User: The target is an SIS domain-containing protein from Bacillota.
Target sequence: MNILEDAKAMVLELYASLCSKIGGQPLEKVVDVISRSNRLFLAGTGCSEMILRVFANRLVHLGFRVGMIGDLISPVPKKGDIILFSSKSGENPALLNAARKARLHGIKMVVITASPESTLAKMADLTVLLPGELPEFKNIKQAGLAPERRKPYLNC
Starting binder: SEERIRLLLFSLIVFGLAYSRGLDSSPEVLDAMERVMDAETAEEAEAAFREVVRLLRRDERRRRRRQ

Co-folded model of the target and the binder:
């Protein structure tokens, strides 16, 4: 029994459970877009903005050039850059204003939202639709390994 | 590198799910989400992710009981 392979199996089960509930574009397309980006900008409000800042920090540690829309010291997005929006309603006026400006300048937009018919989702080049249900964890005991240790990073 | 991007994006989506359902104000949930993003091993990432989902399900059951 390979502990690494068992950990991968558990991770794939968790990933598949969530992915079966995510609508819109596959996560792999978003991963590809981020991986190939020159610069990535992030846009959100309230709690979404807070978590996006953690996300930005982690990407910077991976060597990406990341900025936050609305920061005083953030560079201005240009053609060839990508903006990732996180908006539950897809109707927040400040985010819509940023999206309209991005559209005018040929900037690619990725949108994470719960609202497929929202104005922001309709403007997006790629949309990830949040599911209406929380993910379910299948019984992992049949694999002989509870989720305790020795797992590789997940392919989400 | 792509594996780390996938994990970070996955955690961002879990947060978005919690936020869209109104379950995002718990300090415990926010701490767990931050741990997913900070994980350096798959074991750490899975433990943190399971904790996020556990807390979200607990909070959802509490909201349902109040209704």
């Amino acid at each position: 029994m390979n502990i690494l392979e068992d950990a991968k199996a558990m991770v794939l089960e968790l990933y598949a459970s969530l992915c079966s509930k995510i609508g819109g574009q596959p996560l792999e397309k978003v991963v590809d877009v981020i991986s190939r980006s020159n610069r990535l900008f992030l846009a959100g409000t309230g709690c979404s903005e807070m978590i996006l800042r953690v996300f930005a920090n982690r990407l910077v540690h991976l060597g990406f050039r990341v900025g936050m829309i609305g920061d005083l010291i953030s560079p201005v997005p240009k053609k060839g850059d990508i903006i990732l929006f996180s908006s539950k309603s897809g109707e927040n006026p400040a985010l819509l204003n940023a999206a309209r400006k991005a559209r005018l300048h040929g900037i690619k937009m990725v949108v994470i939202t719960a609202s497929p018919e929202s104005t922001l989702a309709k403007m997006a080049d790629l949309t990830v639709l949040l599911p209406g249900e929380l993910p379910e964890f299948k019984n992992i005991k049949q694999a002989g390994l509870a989720p305790e240790r020795r797992k590789p990073y997940l392919n989400c | 590198s792509e594996e780390r991007i996938r994990l970070l994006l996955f955690s961002l989506i879990v947060f978005g799910l919690a936020y869209s359902r109104g379950l995002d104000s718990s300090p415990e949930v926010l701490d767990a989400m931050e741990r997913v993003m900070d994980a350096e091993t798959a074991e750490e990432a899975e433990a943190a992710f399971r904790e996020v989902v556990r807390l979200l399900r607990r909070d959802e059951r509490r909201r349902r009981r109040r209704q």

Advisor: Every structure and binding change here is a computational prediction, not an observation.

User: For the first trial, explain briefly how asparagine in place of the binder's Tyr19 and Arg21, with proline in place of Arg57, changes binding.

Advisor: Predicted binding stays about as is. The binder gives up Tyr19's packing against target Lys88 and Arg21's hydrogen bond to the backbone of target Gly132. New contacts may compensate, including a salt bridge from binder Glu34 to target Arg58. The starting binder remains the parent sequence, on which the next trial builds.

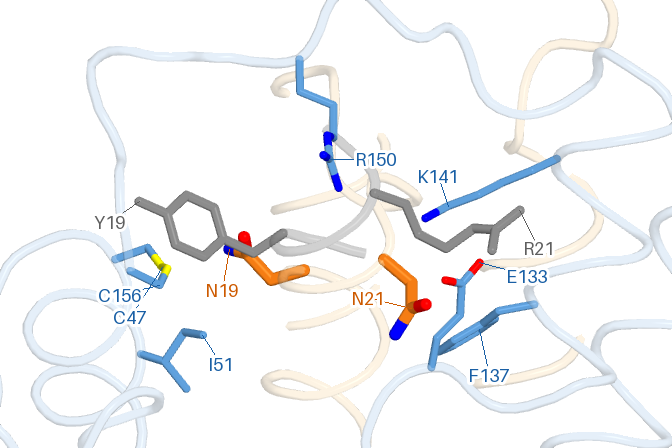
Asparagine in place of Tyr19 and Arg21, with old side chains gray, new ones orange, and target residues, including Cys47 and Phe137, blue. The close-ups each come from a single predicted structure, whose polar contacts are dashed; only those that persist from model to model count as bonds in the text.

User: What's the binding outcome of phenylalanine in place of Leu17 and isoleucine in place of Val53?

Advisor: No meaningful shift is predicted. Phe17 still rests against target Pro131, so a ring seems tolerated there, while Ile53 loses touch with target Phe137. Neither mutation is kept.

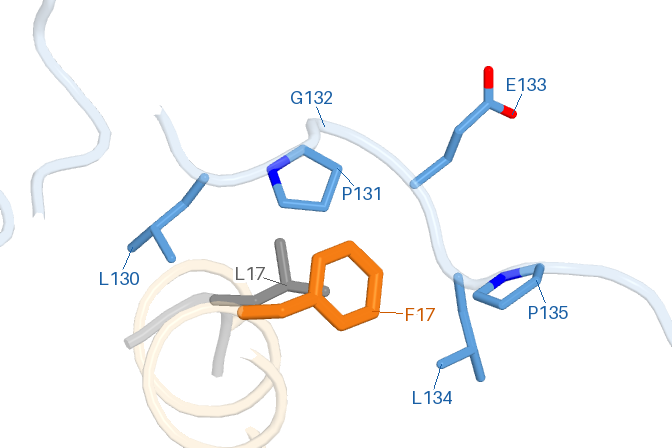
Phenylalanine in place of Leu17, with target Leu130 through Pro135.

User: Any binding benefit from valine in place of Leu7 and Leu56, with aspartate in place of Arg57?

Advisor: No predicted benefit or harm, so the parent sequence stays. Binder position 7 has no stable contact either way. Positions 56 and 57 let go of the target loop around Leu134, suggesting those contacts matter little.

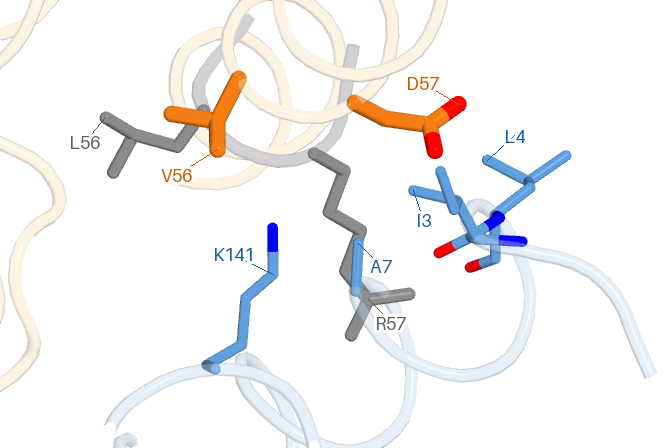
Valine and aspartate in place of Leu56 and Arg57, with target Ile3, Leu4, Ala7 and Lys141.

User: Is the binder likely stickier with serine in place of Leu17, valine in place of Ala42, and alanine in place of Phe49 and Val53?

Advisor: No, predicted binding is about unchanged. The alanines lose contact with target Leu14 and Phe137. Possibly offsetting that, Ser17 hydrogen-bonds to the backbone of target Pro131 and Val42 reaches target Leu4. Nothing carries forward.

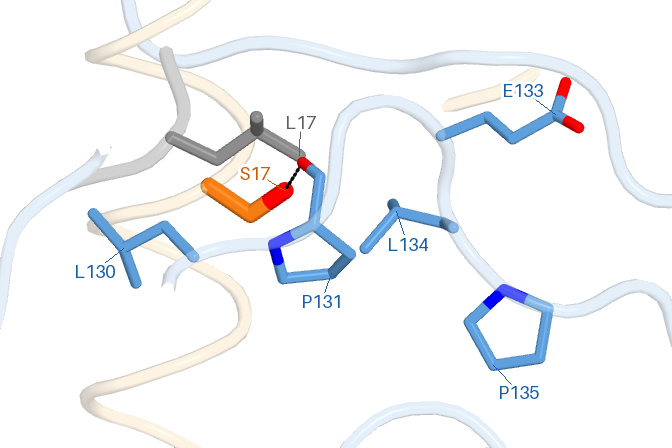
Serine in place of Leu17, with target Pro131, Glu133 and Leu134.

User: How do tyrosine in place of Phe49 and valine in place of Arg50 change binding?

Advisor: They leave modelled binding much as it is. On the binder's third helix, position 49 moves from target Leu14 to Val11, and position 50 from target Phe137 to Leu4, Ala7 and Lys8. The trade appears even, and the parent sequence stands.

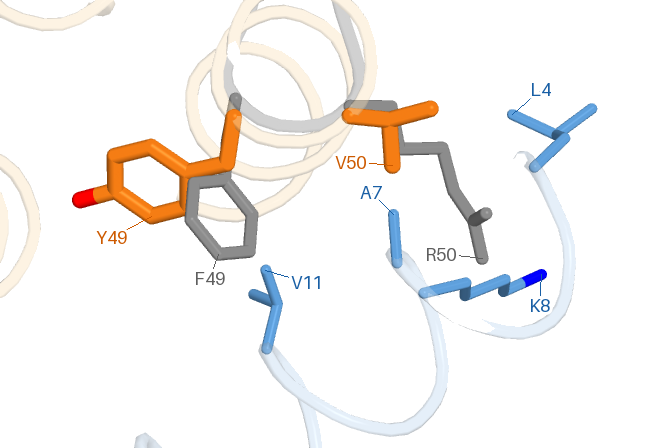
Tyrosine and valine in place of Phe49 and Arg50, with target Leu4, Ala7, Lys8 and Val11.

User: What comes of tyrosine in place of Arg4 and phenylalanine in place of Leu9?

Advisor: A predicted reduction in binding, so both are dropped. In the parent sequence, Arg4 lies against target Leu62, and Leu9 against target Leu27 and Val30. Rings might crowd these sites, but the variant cannot be placed reliably, so the cause is uncertain.

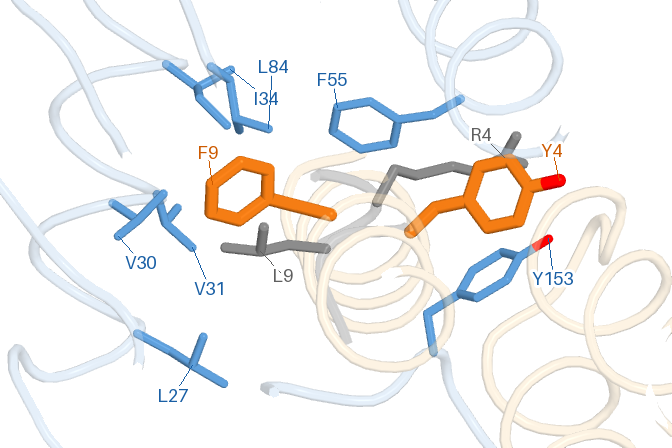
Tyrosine and phenylalanine in place of Arg4 and Leu9, overlaid on the earlier pose, with target Leu27, Val30 and Phe55.

User: Any benefit from aspartate in place of Glu3, valine in place of Arg4 and arginine in place of Glu46?

Advisor: None. The set is a predicted liability and is discarded. Beforehand, Glu3 has no lasting contact, Arg4 meets target Leu62, and Glu46 grazes target Met10, Val11 and Leu14. The new pose is too uncertain to explain the loss. This trial and the previous one both replace Arg4, but neither isolates it.

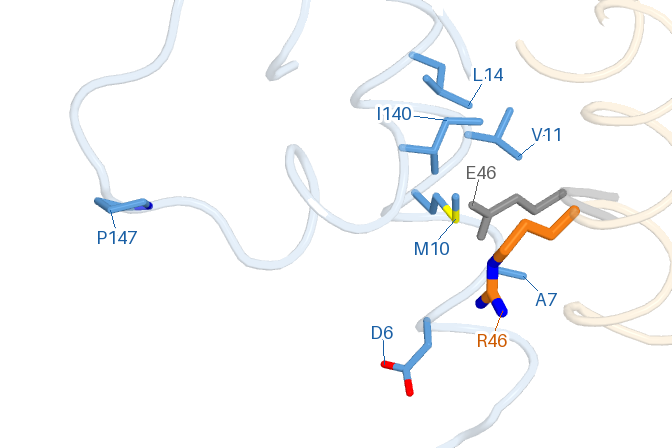
Arginine in place of Glu46, with target Met10, Val11 and Leu14.

User: Is the binder likely stickier with leucine in place of Ile5, glutamate in place of Gly16, histidine in place of Ser20 and glycine in place of Ser25?

Advisor: Yes, it is predicted to be stickier. Gly16 only brushes target Leu130, whereas Glu16 packs against it and hydrogen-bonds to target Ser48 and Ser86. A carboxylate reaching those polar groups plausibly helps, though the mutations are not separated. Leu5 retains target Val31, Ile34 and Phe64, His20 stays against target Lys88, and Gly25 skims target Tyr153. All four enter the parent sequence.

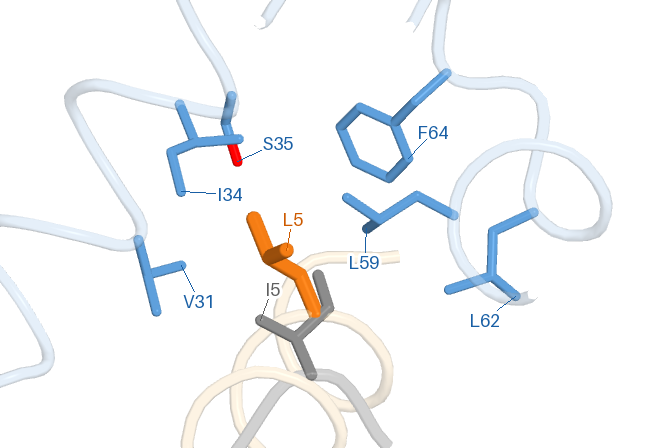
Leucine in place of Ile5, with target Val31, Ile34 and Phe64.

User: Explain the effect of tryptophan in place of Ile13, leucine in place of Asp24 and isoleucine in place of Phe49.

Advisor: Computed binding holds about level. Ile13 touches target Ile22, Leu27 and Val128; Trp13 spreads across target Leu18, Ile22, Leu130, Pro131 and Pro135. However, Ile49 loses target Leu18, and position 24 stays peripheral. Broader contact at one site need not improve the whole, and none is kept.

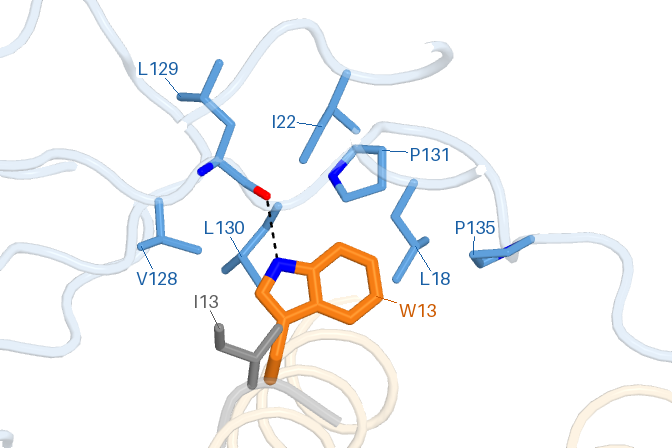
Tryptophan in place of Ile13, with target Leu18, Ile22 and Leu130.

User: What's the outcome of phenylalanine in place of Leu17 and glutamate in place of Asp59?

Advisor: No meaningful shift in predicted binding. Either hydrophobic side chain at binder position 17 covers target Pro131, and neither acid at loop position 59 engages the target. The parent sequence is unchanged.

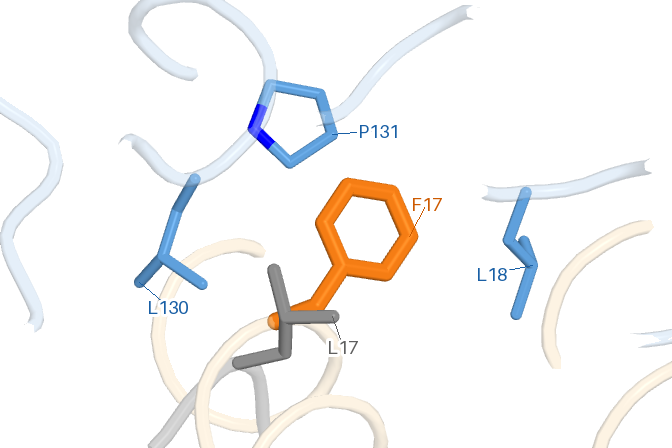
Phenylalanine in place of Leu17, with target Leu18, Leu130 and Pro131.

User: Any benefit from lysine in place of Arg4 and glutamate in place of Leu8?

Advisor: Yes, a predicted benefit, and both carry forward. Lys4 preserves the contact with target Leu62. Glu8 packs against target Phe55 and Arg58 as leucine does, but adds a salt bridge to that arginine, while binder Asp38 loses its own. Combining packing and charge pairing in one side chain may explain the pair's gain.

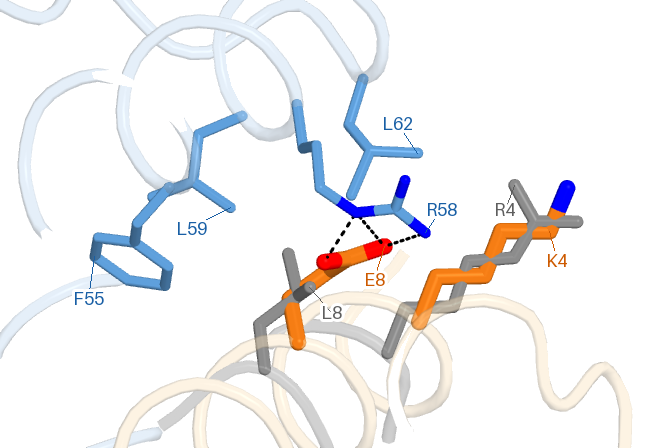
Lysine and glutamate in place of Arg4 and Leu8, with target Phe55, Arg58, Leu59 and Leu62.

User: Are phenylalanine in place of Leu17, aspartate in place of Tyr19 and proline in place of Arg57 likely to make the binder stickier?

Advisor: Yes, far stickier by prediction, giving a new parent sequence. Tyr19 lies against target Cys47, Ser48 and Ile51; Asp19 keeps the last and forms a salt bridge with target Lys88. Phe17 stays on target Pro131, and Pro57 leaves the target loop around Glu136 for target Lys8. Since Phe17 and Pro57 also appear in neutral trials, the new charge pair is the likeliest explanation, though unproven.

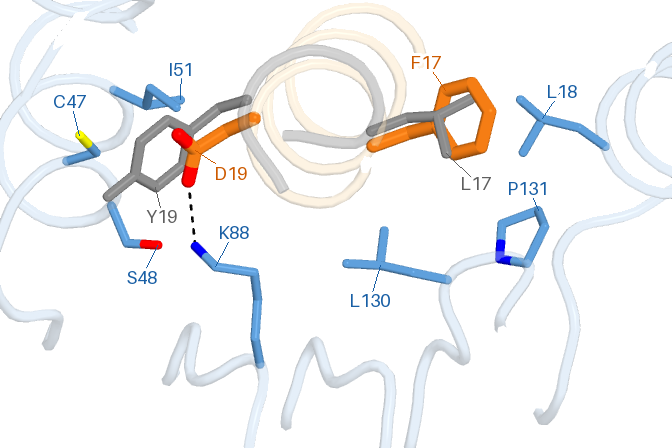
Phenylalanine and aspartate in place of Leu17 and Tyr19, with target Ile51, Lys88 and Pro131.

User: How does binding change with isoleucine in place of Leu12, glutamate in place of His20 and proline in place of Arg50?

Advisor: Predicted binding erodes sharply, so all are dropped. Leu12 nestles among target Leu52, Phe55, Leu84 and Ile112, while isoleucine, branching nearer the backbone, reaches only target Ile51 and Phe55. Pro50 loses a hydrogen bond to target Tyr15 and may strain its helix. Glu20 keeps histidine's contacts with target Lys88 and Ala114. Any of them could contribute.

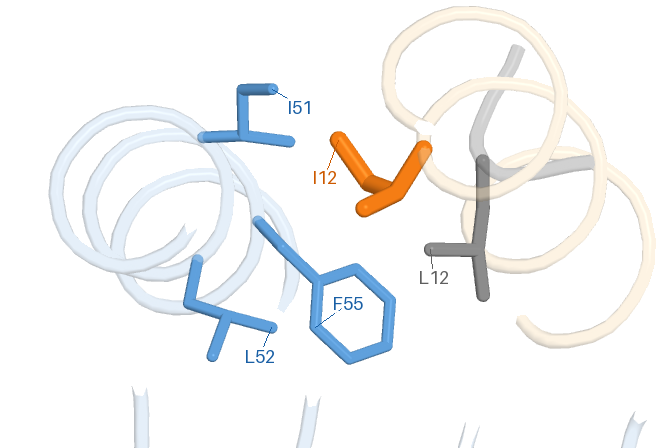
Isoleucine in place of Leu12, with target Ile51, Leu52 and Phe55.

User: What results from leucine in place of Asp24, threonine in place of Gly25, aspartate in place of Glu34 and serine in place of Arg63?

Advisor: A reduction in computed binding, so the parent sequence stays. These positions at most graze the target before or after, and their contacts don't explain it. Elsewhere, binder Glu16 loses its packing against target Ser48, a possible indirect cost.

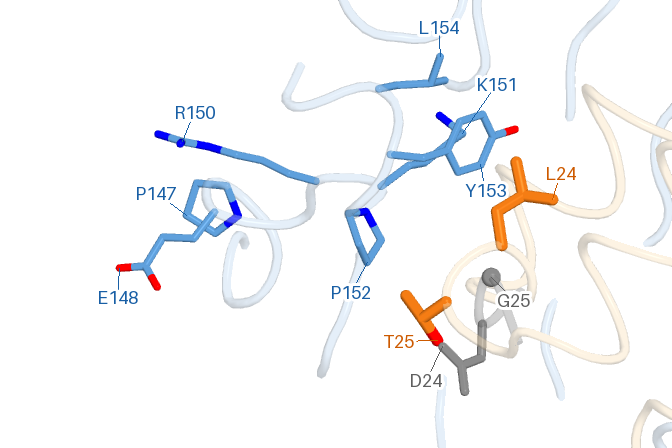
Leucine and threonine in place of Asp24 and Gly25, with target Arg150 and Tyr153.

User: Any benefit from arginine in place of Glu2 and serine in place of Leu30?

Advisor: Yes, binding is predicted to improve, and both are kept. Glu2 sits near target Asp32, negative against negative, whereas Arg2 forms salt bridges with target Glu28 and Asp32. Ser30 gives up leucine's contact with target Leu154. Turning repulsion into attraction probably accounts for the pair's advantage.

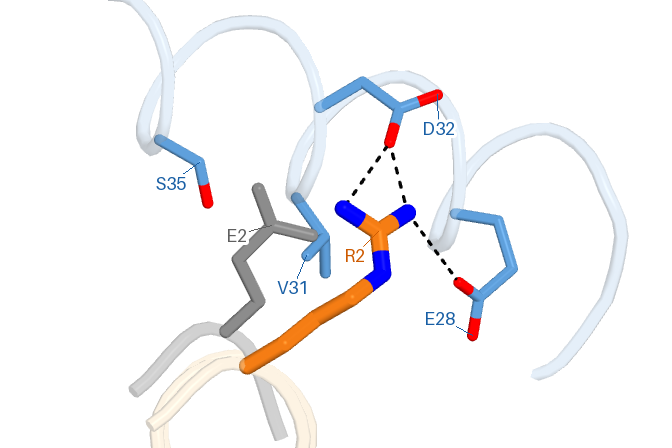
Arginine in place of Glu2, with target Glu28, Val31, Asp32 and Ser35.

User: Is the binder likely stickier with valine in place of Ile13 and alanine in place of Asp24?

Advisor: No, it is expected to be less sticky, and neither is kept. Val13 still meets target Val128, while Ala24 loses faint contacts with target Pro152 and Tyr153. Binder His20 and Glu46 also stop packing against target Leu130 and Tyr15, respectively, perhaps reflecting a looser fit.

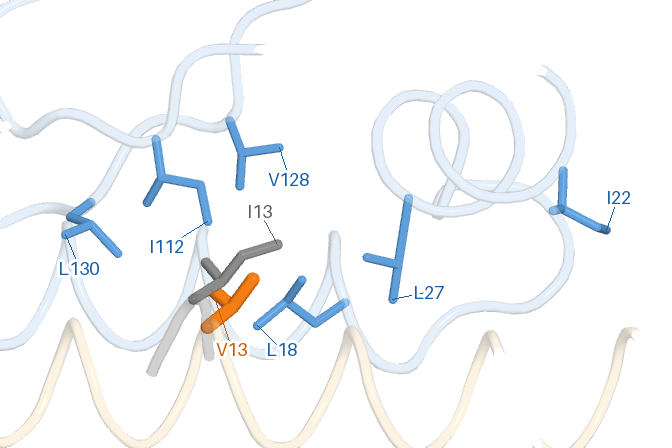
Valine in place of Ile13, with target Ile22, Leu27 and Val128.

User: Explain the effect of tyrosine in place of Leu5, asparagine in place of Phe17, threonine in place of Ser30 and arginine in place of Glu46.

Advisor: They greatly erode predicted binding, so the parent sequence stands. In it, Leu5 fits among target Val31, Ile34, Leu59 and Phe64, Phe17 covers target Pro131, Ser30 skims target Tyr153, and Glu46 hydrogen-bonds to target Tyr15. Tyrosine may be too bulky and arginine may disrupt that bond, but without a dependable new pose these are guesses.

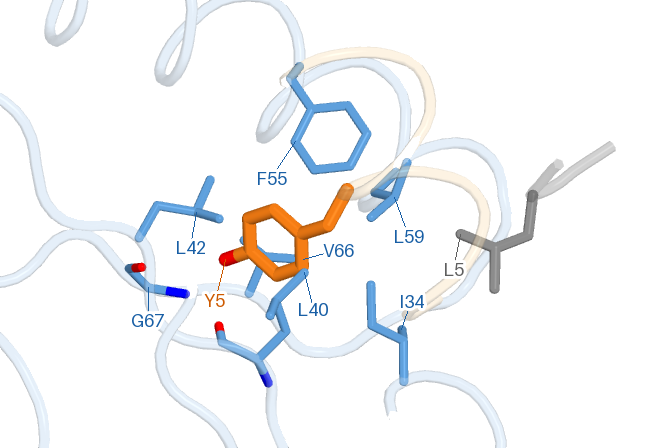
Tyrosine in place of Leu5, overlaid on the earlier pose, with target Ile34, Phe55 and Leu59.

User: What's the outcome of alanine in place of Glu8 and His20, arginine in place of Asp19 and glutamate in place of the binder's Arg58?

Advisor: A large predicted reduction in binding, so none is kept. Ala8 loses the salt bridge to target Arg58. Arg19 hydrogen-bonds to target Ser48 but loses the bridge to target Lys88. Ala20 no longer reaches target Ala114 or Leu130, and Glu58 hardly engages. The loss is consistent with those charge pairs mattering.

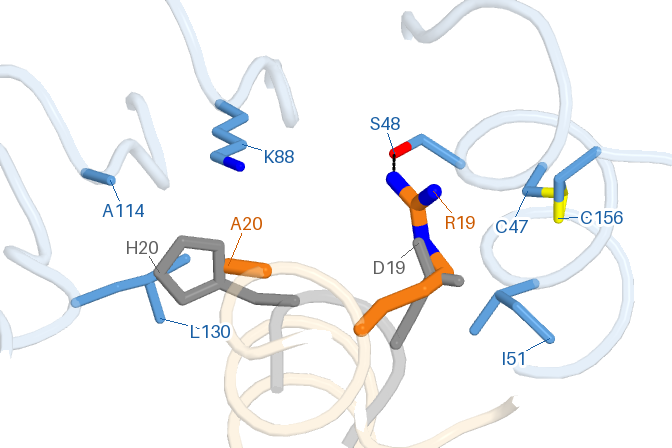
Arginine and alanine in place of Asp19 and His20, with target Cys47, Ser48 and Lys88.

User: Which design is best overall?

Advisor: The one that gains Arg2 and Ser30, predicted to bind far better than the start, with a confidently modelled interface.
Its sequence: SREKLRLELFSLIVFEFADHRGLDGSPEVSDAMERVMDAETAEEAEAAFREVVRLLPRDERRRRRRQ

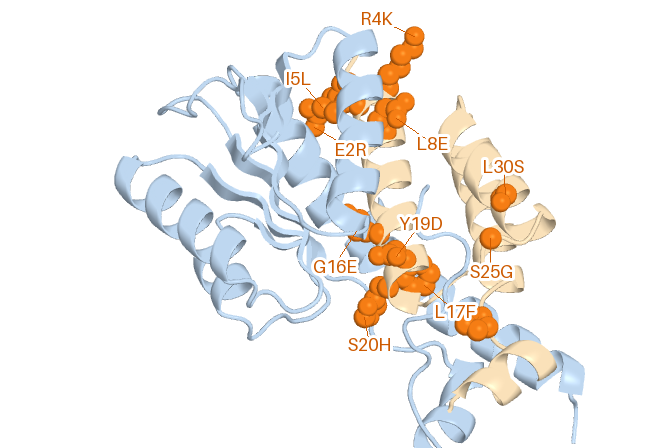
The final complex, with the target pale blue, the binder pale orange and side chains that differ from the start as orange spheres.

User: What does this target want from a binder?

Advisor: The predictions favor an interface carried by the binder's first helix. Its hydrophobic face sets Leu5 and Leu9 against target Val31 and Ile34, Leu12 against target Leu52 and Phe55, and Ile13 against target Val128.

Around that face, they favor complementary charges: Arg2 and Arg6 for the target's acidic Glu28 and Asp32 patch, Glu8 for target Arg58, and Glu16 and Asp19 for target Lys88, with Glu16 also bonding to target Ser48 and Ser86. Binder position 4 appears to suit a long, basic side chain, while position 17 is tolerant.

Because the mutations come in groups, the cautions are inferences: avoid aromatic bulk at binder positions 5 and 9, shorter reach at 12 and 13, arginine at 46, proline within the third helix, and removing the acids at 8 and 19.